The starting design was a helical minibinder of 78 residues, modelled against a DUF1971 domain-containing protein from Acidimicrobiales. All structures and changes in binding described here were computed, not measured.

Target sequence: MDDGTRHGDLPDGLERARTTDEFTASTVPAGLLRTHRIATGVWGRLRVRAGRLRFVWEGDDAPPPVDLGPGDSLVVPPDRPHRVEPDTDVRFVIEFHRPPDPT

Starting design: QTEEEKLLDDIMDFLEYLFGDSPKVKKMKKAFKKNKKKFLKKVKRHQKKTGMSFSQIAQDLKMQLAAGYTMDELMKQL

Predicted starting complex, target first:
Amino acid sequence: MDDGTRHGDLPDGLERARTTDEFTASTVPAGLLRTHRIATGVWGRLRVRAGRLRFVWEGDDAPPPVDLGPGDSLVVPPDRPHRVEPDTDVRFVIEFHRPPDPT
Amino acid sequence: QTEEEKLLDDIMDFLEYLFGDSPKVKKMKKAFKKNKKKFLKKVKRHQKKTGMSFSQIAQDLKMQLAAGYTMDELMKQL
């Protein structure tokens, strides 16, 4: 099938600013493996293309981890602490979304 | 041109794409251009220490920028 499970929703009115190059287990940036957050005003959508990845919310009252497989995606709001635990065969990207520039 | 120059262009393009074309982004891009030699020297040192390619280093830096780190903070850790 052409899609998997989509975790979370992006707010209306954002524009897609950029999608990263594809990451693998050997190329995933180290900062994603540590607790981090996306800057205020910017939203992410993590999209798994192949293999598996565990997404780990962190901080007080964090939701349970989410296991993602091929075709699955997950929305990352700004300022929410998290990290990823990729499996050895993963391929994934991050789409960044932001409000449009003021006129 | 060189891989180092491509890395710097990639970072500046990423900043504009991610945060828009604002006075803050313009100021940060100007700072990167002004500190080009120092920045690229640190990147090269980091590559030798870690064995990472310039592409991998660029991806790391871009993710830290997306997390809100400043240029000075990136330079400090390289």
């Amino acid at each position: 099938m052409d899609d998997g499970t989509r975790h979370g929703d992006l707010p209306d009115g954002l524009e897609r600013a950029r999608t990263t190059d594809e990451f693998t287990a050997s190329t995933v940036p180290a900062g994603l493996l540590r607790t981090h957050r996306i800057a205020t005003g910017v939203w992410g959508r993590l999209r798994v293309r192949a293999g598996r990845l565990r997404f780990v919310w962190e901080g007080d009252d964090a939701p349970p981890p989410v296991d993602l497989g091929p075709g699955d995606s997950l929305v990352v709001p700004p300022d929410r602490p998290h990290r990823v635990e990729p499996d050895t065969d993963v391929r994934f990207v991050i789409e960044f979304h932001r409000p449009p520039d003021p006129t | 041109q060189t891989e180092e120059e491509k890395l710097l262009d990639d970072i500046m393009d990423f900043l504009e794409y991610l945060f828009g074309d604002s006075p803050k982004v313009k100021k940060m891009k100007k700072a990167f251009k002004k500190n080009k030699k120092k920045f690229l020297k640190k990147v090269k040192r980091h590559q030798k220490k870690t064995g990472m390619s310039f592409s991998q280093i660029a991806q790391d830096l871009k993710m830290q920028l997306a997390a809100g780190y400043t240029m000075d903070e990136l330079m400090k850790q390289l």

The binder rested on its first and third helices. From helix 1, Asp10 formed a salt bridge with the target's Arg18, while Phe14, Tyr17, Leu18 and Phe19 covered target residues Ala17, Arg18, Ala39, Val42 and Phe96. From helix 3, Met63 lay among the target's Thr20, Pro29, Leu32 and Phe96, and Ala66 hydrogen-bonded to target Ala39, backbone to backbone. This design was the first reference, meaning the best design so far, from which each variant was made.

The first variant carried D60Q, at a helix 3 aspartate that rested against the target's Pro29. Computed binding went down sharply. No reliable pose emerged, so the contacts offered no explanation.

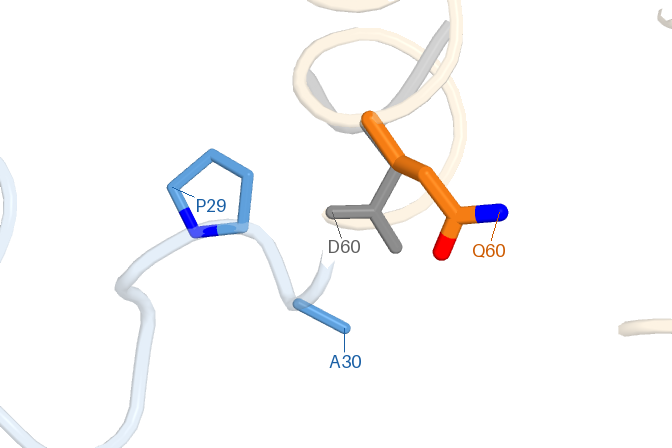
D60Q overlaid on the reference pose near target Pro29 and Ala30, with the old side chain gray, the new one orange and target residues blue. These views use one predicted model apiece and draw its polar contacts as dashes; the text counts only contacts that most of the models share.

D60R put arginine at the same spot beside target Pro29. Again computed binding fell far, and the binder could not be placed with confidence. The starting pose may have accommodated a longer, non-acidic side chain poorly.

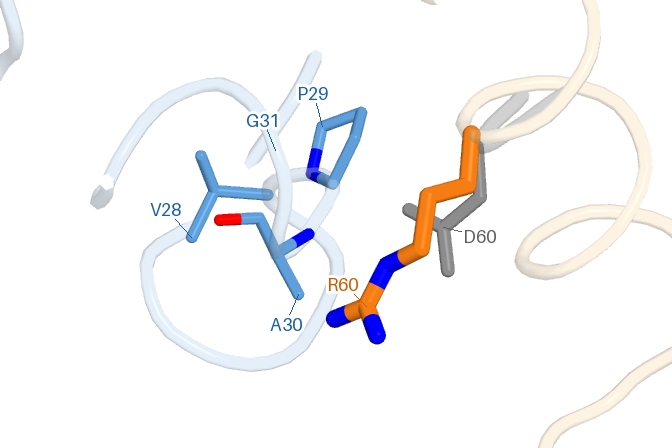
D60R overlaid on the reference pose, with target Val28 through Gly31.

Next came E16Y, Q59L, D60Y and A66V. Binder Glu16 had grazed target Arg98, while Gln59, Asp60 and Ala66 had lain against the target's Phe23, Pro29 and Phe96, respectively. The result was a large drop in computed binding, with no dependable pose. Added bulk may have crowded the interface, but no single edit could be blamed.

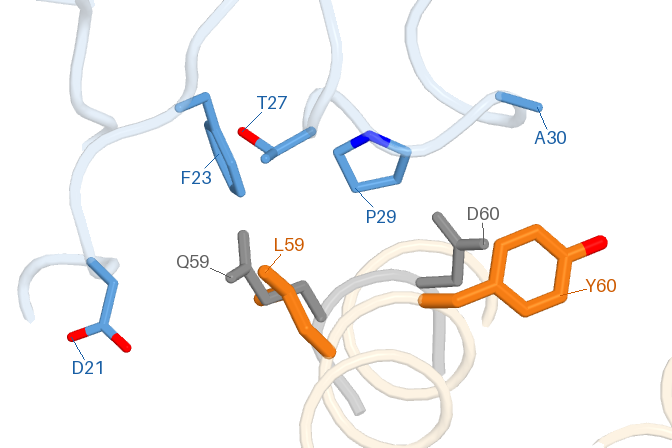
Q59L and D60Y near target Phe23, Thr27 and Pro29.

Another variant combined Q56N, Q59S, M63T and Q77E. Binder Gln56 had brushed target Ser26 and Thr27, Gln59 had met target Phe23, Met63 had covered the patch around target Leu32, and Gln77 had no steady partner. Computed binding went up greatly, and this became the reference.

The pose shifted. Binder Ser59 and Thr63 hydrogen-bonded to target Arg18, which lost its salt bridge to binder Asp10, and Thr63 sat against target Phe23 and Phe96. On helix 4, Glu77 formed a salt bridge with target Arg34, while binder Gln64 reached target Pro29 and Gly31. Binder Asn56 made no lasting contact. Smaller side chains may have let helix 3 reseat, aided by the new charge pair, though the edits were not tested separately.

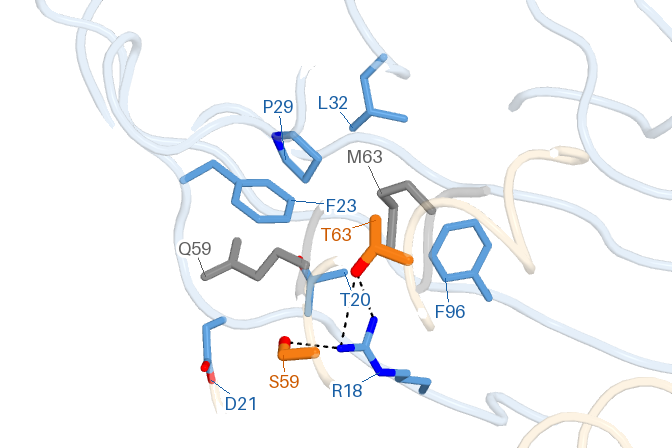
M63T and Q59S among target Arg18, Phe23, Leu32 and Phe96.

On that reference, L18K, S59D, A66L and A67G were made together. The old residues had touched the target at Val42 (binder Leu18), Arg18 (Ser59), Ala39 and Phe96 (Ala66), and lightly around His36 (Ala67). Computed binding dropped steeply, and no trustworthy pose remained. A charge on a nonpolar patch, or extra bulk where the backbones met, could have been responsible.

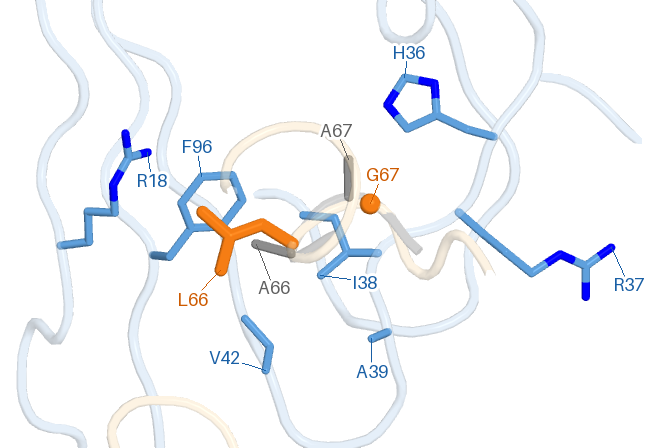
A67G and A66L overlaid on the reference pose near target His36, Ala39 and Phe96.

Y17M, S59T and Y69Q came next. Binder Tyr17 had lain against target Ala17 and Arg98, Ser59 had bonded to target Arg18, and the binder's loop residue Tyr69 had contacted target Gly31 and His36. This set sent computed binding far down. The binder's placement was uncertain, and so was the cause.

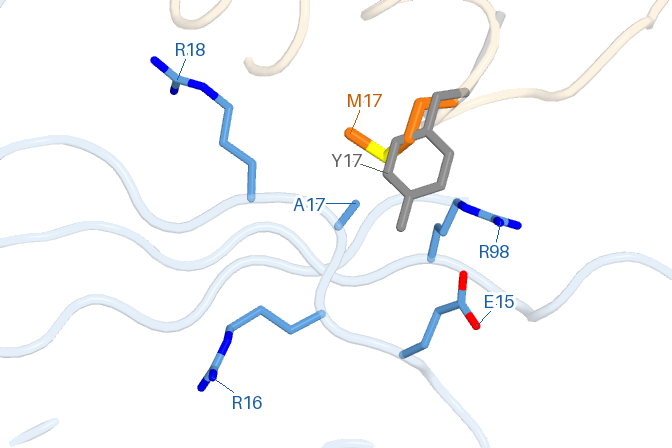
Y17M overlaid on the reference pose beside target Ala17, Arg18 and Arg98.

The single edit A67I enlarged an alanine that only skimmed the target's Leu32, Phe96 and loop from His36 to Ala39. Computed binding went down by a wide margin. The isoleucine did pack against target Leu32, His36 and Phe96, but binder Thr63 lost target Phe23, and binder Gln64 lost target Pro29 and Gly31. The branched side chain probably gained its contacts by displacing its neighbours on helix 3.

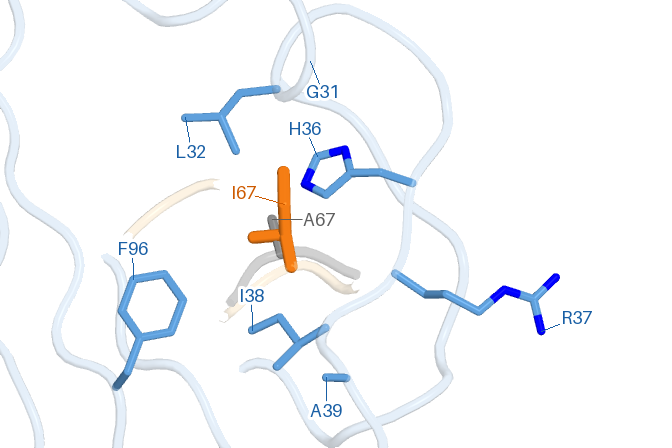
A67I facing target Leu32, His36 and Phe96.

The following variant carried L18D, F19I, S59D and G68Y. Binder Leu18 and Phe19 had shared target Val42, Ser59 had engaged target Arg18, and Gly68 had grazed target Arg37 through Ala39. A large fall in computed binding followed, without a credible pose. Burying an aspartate or replacing a flexible loop glycine might each have been costly.

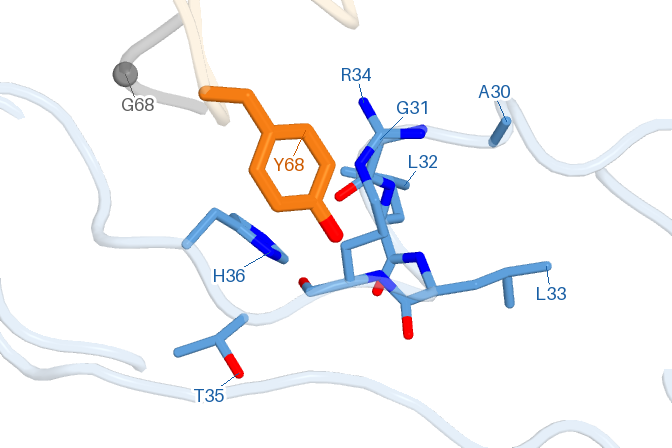
G68Y overlaid on the reference pose, with target Ala30 through His36.

M28Q changed a helix 2 methionine that had no steady contact with the target. Computed binding went down heavily. The glutamine found no partner either, but the backbone hydrogen bond between binder Ala66 and target Ala39 disappeared. The effect was presumably indirect, perhaps through the binder's internal packing.

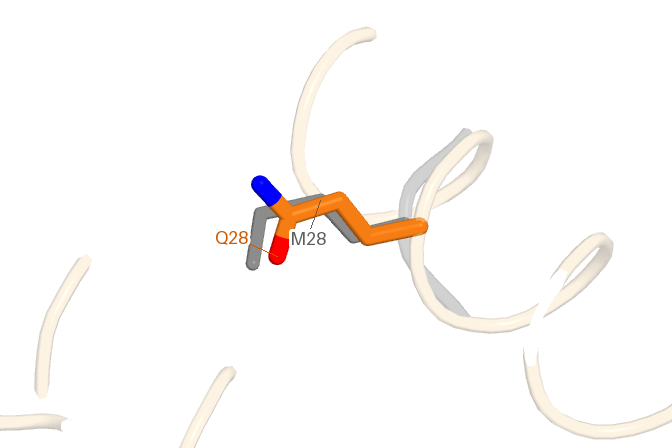
M28Q with the old binder overlaid on the new pose and no target residue near enough to draw.

Y17Q, L18M and Y69Q replaced residues that had touched the target at Ala17 and Arg98, at Val42, and at Gly31 and His36, respectively. Computed binding ended far below the reference. Binder Gln17 kept only a backbone hydrogen bond to target Arg98, Met18 spread over target Ala17, Arg18 and Val42, and Gln69 bonded to target Arg34. These contacts may not have repaid the lost packing, though no edit's share was isolated.

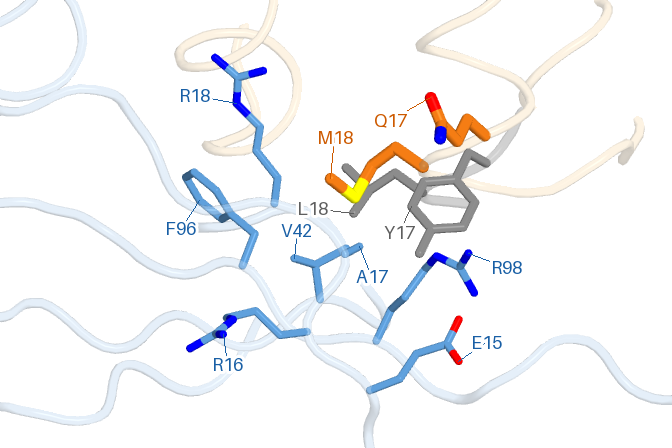
L18M and Y17Q near target Ala17, Arg18, Val42 and Arg98.

L18Y, T63K and E77I altered the leucine on target Val42, the threonine among target Arg18, Phe23 and Phe96, and the glutamate paired with target Arg34. Together they drove computed binding sharply down, leaving no reliable pose. Plausibly, lysine suited neither the aromatic patch nor the nearby arginine, and isoleucine could not sustain a salt bridge.

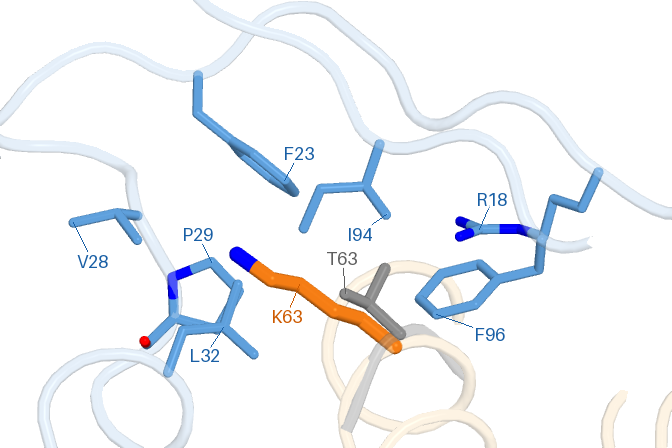
T63K overlaid on the reference pose among target Arg18, Phe23, Leu32 and Phe96.

The next edits were Y17T, T63V, A67I and Y69E. Binder Tyr17 had rested on target Ala17 and Arg98, Thr63 had bonded to target Arg18, and Ala67 and Tyr69 had lain by target His36. Computed binding went down. In a shifted pose, binder Thr17 met target Ala17 and Arg18, Val63 met target Phe23, Pro29 and Leu32, and Ile67 took over target Gly31 and His36, while Glu69 merely brushed target Arg34. Binder positions 59 and 63 no longer hydrogen-bonded to target Arg18, and the new packing may not have made up for what was rearranged.

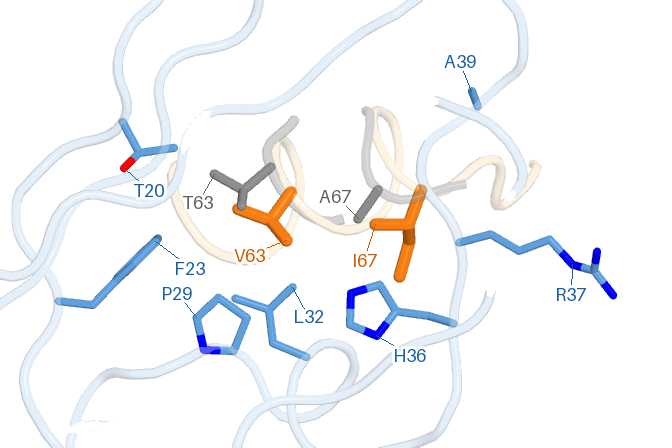
T63V and A67I near target Phe23, Pro29, Leu32 and His36.

Q64Y alone replaced a glutamine that leaned on target Pro29 and hydrogen-bonded to the backbone of target Gly31. There was a steep decline in computed binding. The tyrosine kept those contacts and also packed against Gly31, while binder Tyr69 lost its packing there and Tyr17 lost its packing on target Arg98. Binder Tyr64 and Tyr69 may have competed in this setting, but the contacts did not explain so large a loss.

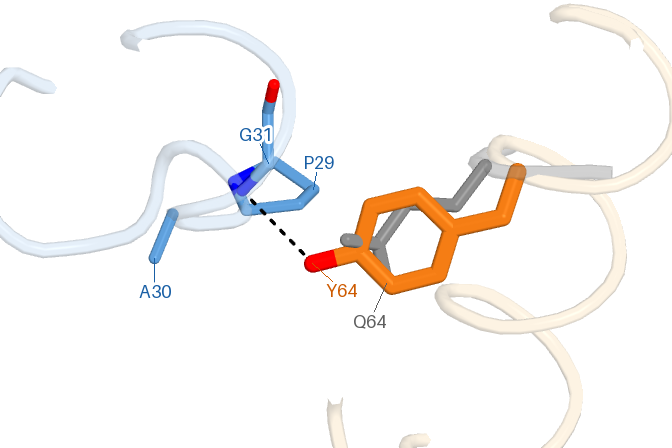
Q64Y beside target Pro29, Ala30 and Gly31.

Y17T was then made by itself, removing the ring that lay on target Ala17 and Arg98. Computed binding stayed about level, and the reference was kept. Threonine still touched Ala17 and retained the backbone hydrogen bond to Arg98, suggesting that the ring was dispensable.

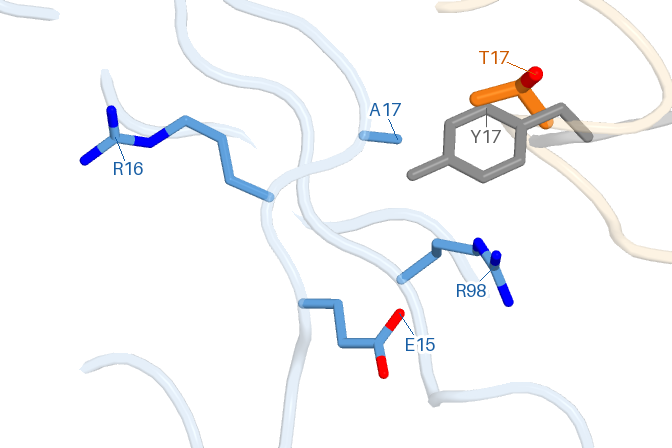
Y17T near target Arg16, Ala17 and Arg98.

A66I, G68W and Y69T changed the end of helix 3 and the loop after it. Binder Ala66 had held target Ala39 and Phe96, Gly68 had skimmed target Arg37 through Ala39, and Tyr69 had rested on target Gly31 and His36. Computed binding fell a long way, and the complex could not be modelled reliably. Larger residues at positions 66 and 68 may have kept the two backbones apart, though the lost tyrosine could also have mattered.

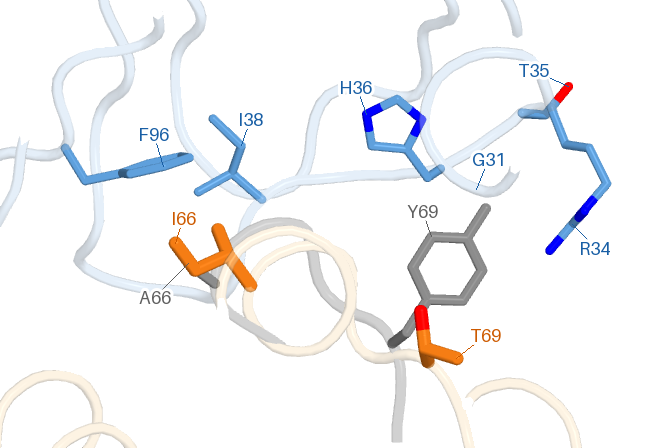
A66I and Y69T near target Gly31, His36, Ile38 and Phe96.

D60Q returned on the current reference, where the aspartate still rested against target Pro29. This time computed binding went up, and the variant became the reference. Binder Gln60 kept that contact and added a hydrogen bond to the backbone of target Thr27. Binder Phe14 regained target Phe96, Tyr17 traded target Ala17 for Arg16 and Arg18, and Ser59 released target Arg18. The earlier shift in pose had probably brought Thr27 within reach of the longer side chain, which could explain why the same edit had fared so differently in the starting design.

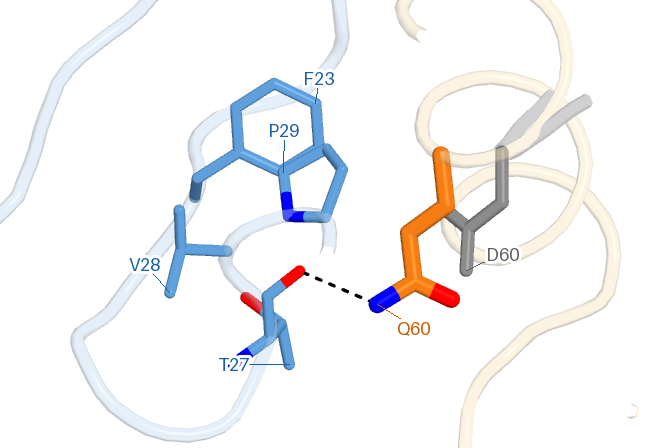
D60Q near target Phe23, Thr27, Val28 and Pro29.

Y17T, K62Q and Q64Y were then combined. Binder Tyr17 had contacted target Arg16, Arg18 and Arg98, Lys62 had no steady partner, and Gln64 had lain on target Pro29 and Gly31. Computed binding rose, and all three edits were carried into a new reference. Binder Thr17 kept the backbone bond to target Arg98, Gln62 packed against target Arg18, and Tyr64 hydrogen-bonded to the backbone of target Ala30 and Gly31. Binder Asp10 recovered its salt bridge with target Arg18, while Tyr69 left target Gly31 and His36. Removing a positive charge near that arginine may have helped, since neither of the other edits had helped alone, but K62Q was never isolated and the reference had changed.

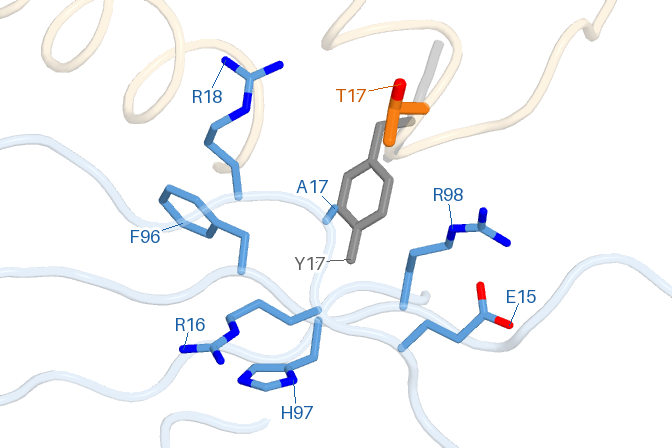
Y17T beside target Ala17, Arg18 and Arg98.

S55F replaced a helix 3 serine that hydrogen-bonded to target Asp21. Computed binding went down. The phenylalanine only grazed Asp21, although binder Ser59 now packed against it. A nonpolar ring was probably a poor substitute for a hydroxyl beside a carboxylate.

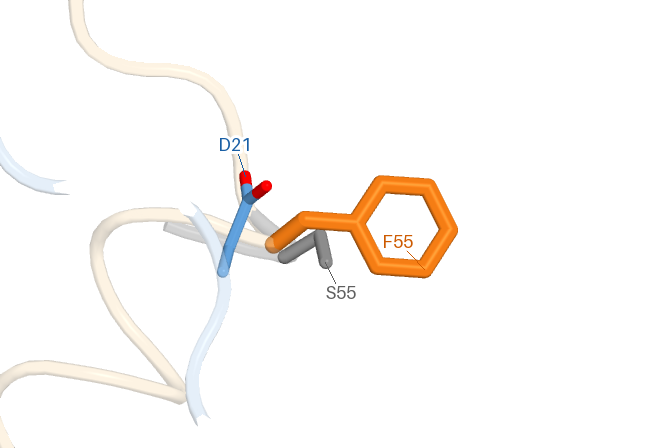
S55F next to target Asp21.

The best design overall was therefore the last reference, which differed from the start by Y17T, Q56N, Q59S, D60Q, K62Q, M63T, Q64Y and Q77E. Its computed binding was far above that of the starting design, and its interface was predicted with confidence.

Final design: QTEEEKLLDDIMDFLETLFGDSPKVKKMKKAFKKNKKKFLKKVKRHQKKTGMSFSNIASQLQTYLAAGYTMDELMKEL

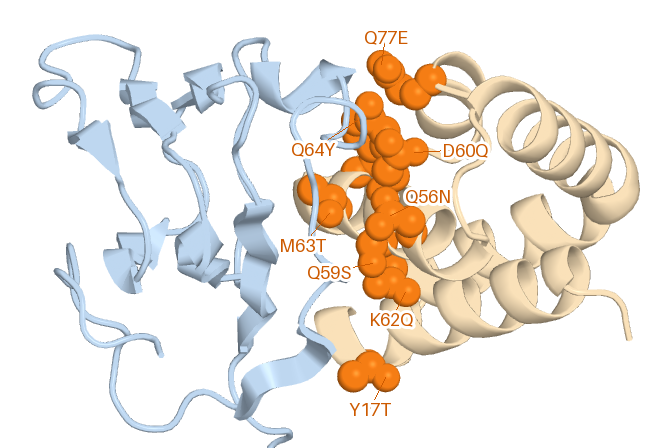
The whole final complex, with the target pale blue, the binder pale orange and the side chains that differ from the start as orange spheres.

Against this target, the predictions favored a nonpolar centre with polar contacts around it. On helix 1, binder Phe14, Leu18 and Phe19 supplied hydrophobic cover for target Ala39, Val42 and Phe96, while position 17 bonded to target Arg98 through its backbone and accepted tyrosine or threonine. Helix 3 did best with small hydroxyl residues: Ser55 and Ser59 by target Asp21, and Thr63 on target Pro29, Leu32 and Phe96. Binder Gln60 and Tyr64 offered hydrogen bonds to the target backbone at Thr27, Ala30 and Gly31, although each had lowered computed binding in an earlier setting. Acidic residues at binder positions 10 and 77 paired with target Arg18 and Arg34, and a neutral residue at 62 lay against Arg18.

The predictions argued against a charge at binder position 18 or 63, a nonpolar ring at 55, a polar replacement for Met28, and added bulk at 66 through 68, where the binder ran close to the target's backbone. Every variant that replaced binder Tyr69 also lowered computed binding. Only the warnings at positions 28, 55 and 67 rested on single edits, and the rest were inferred from combinations.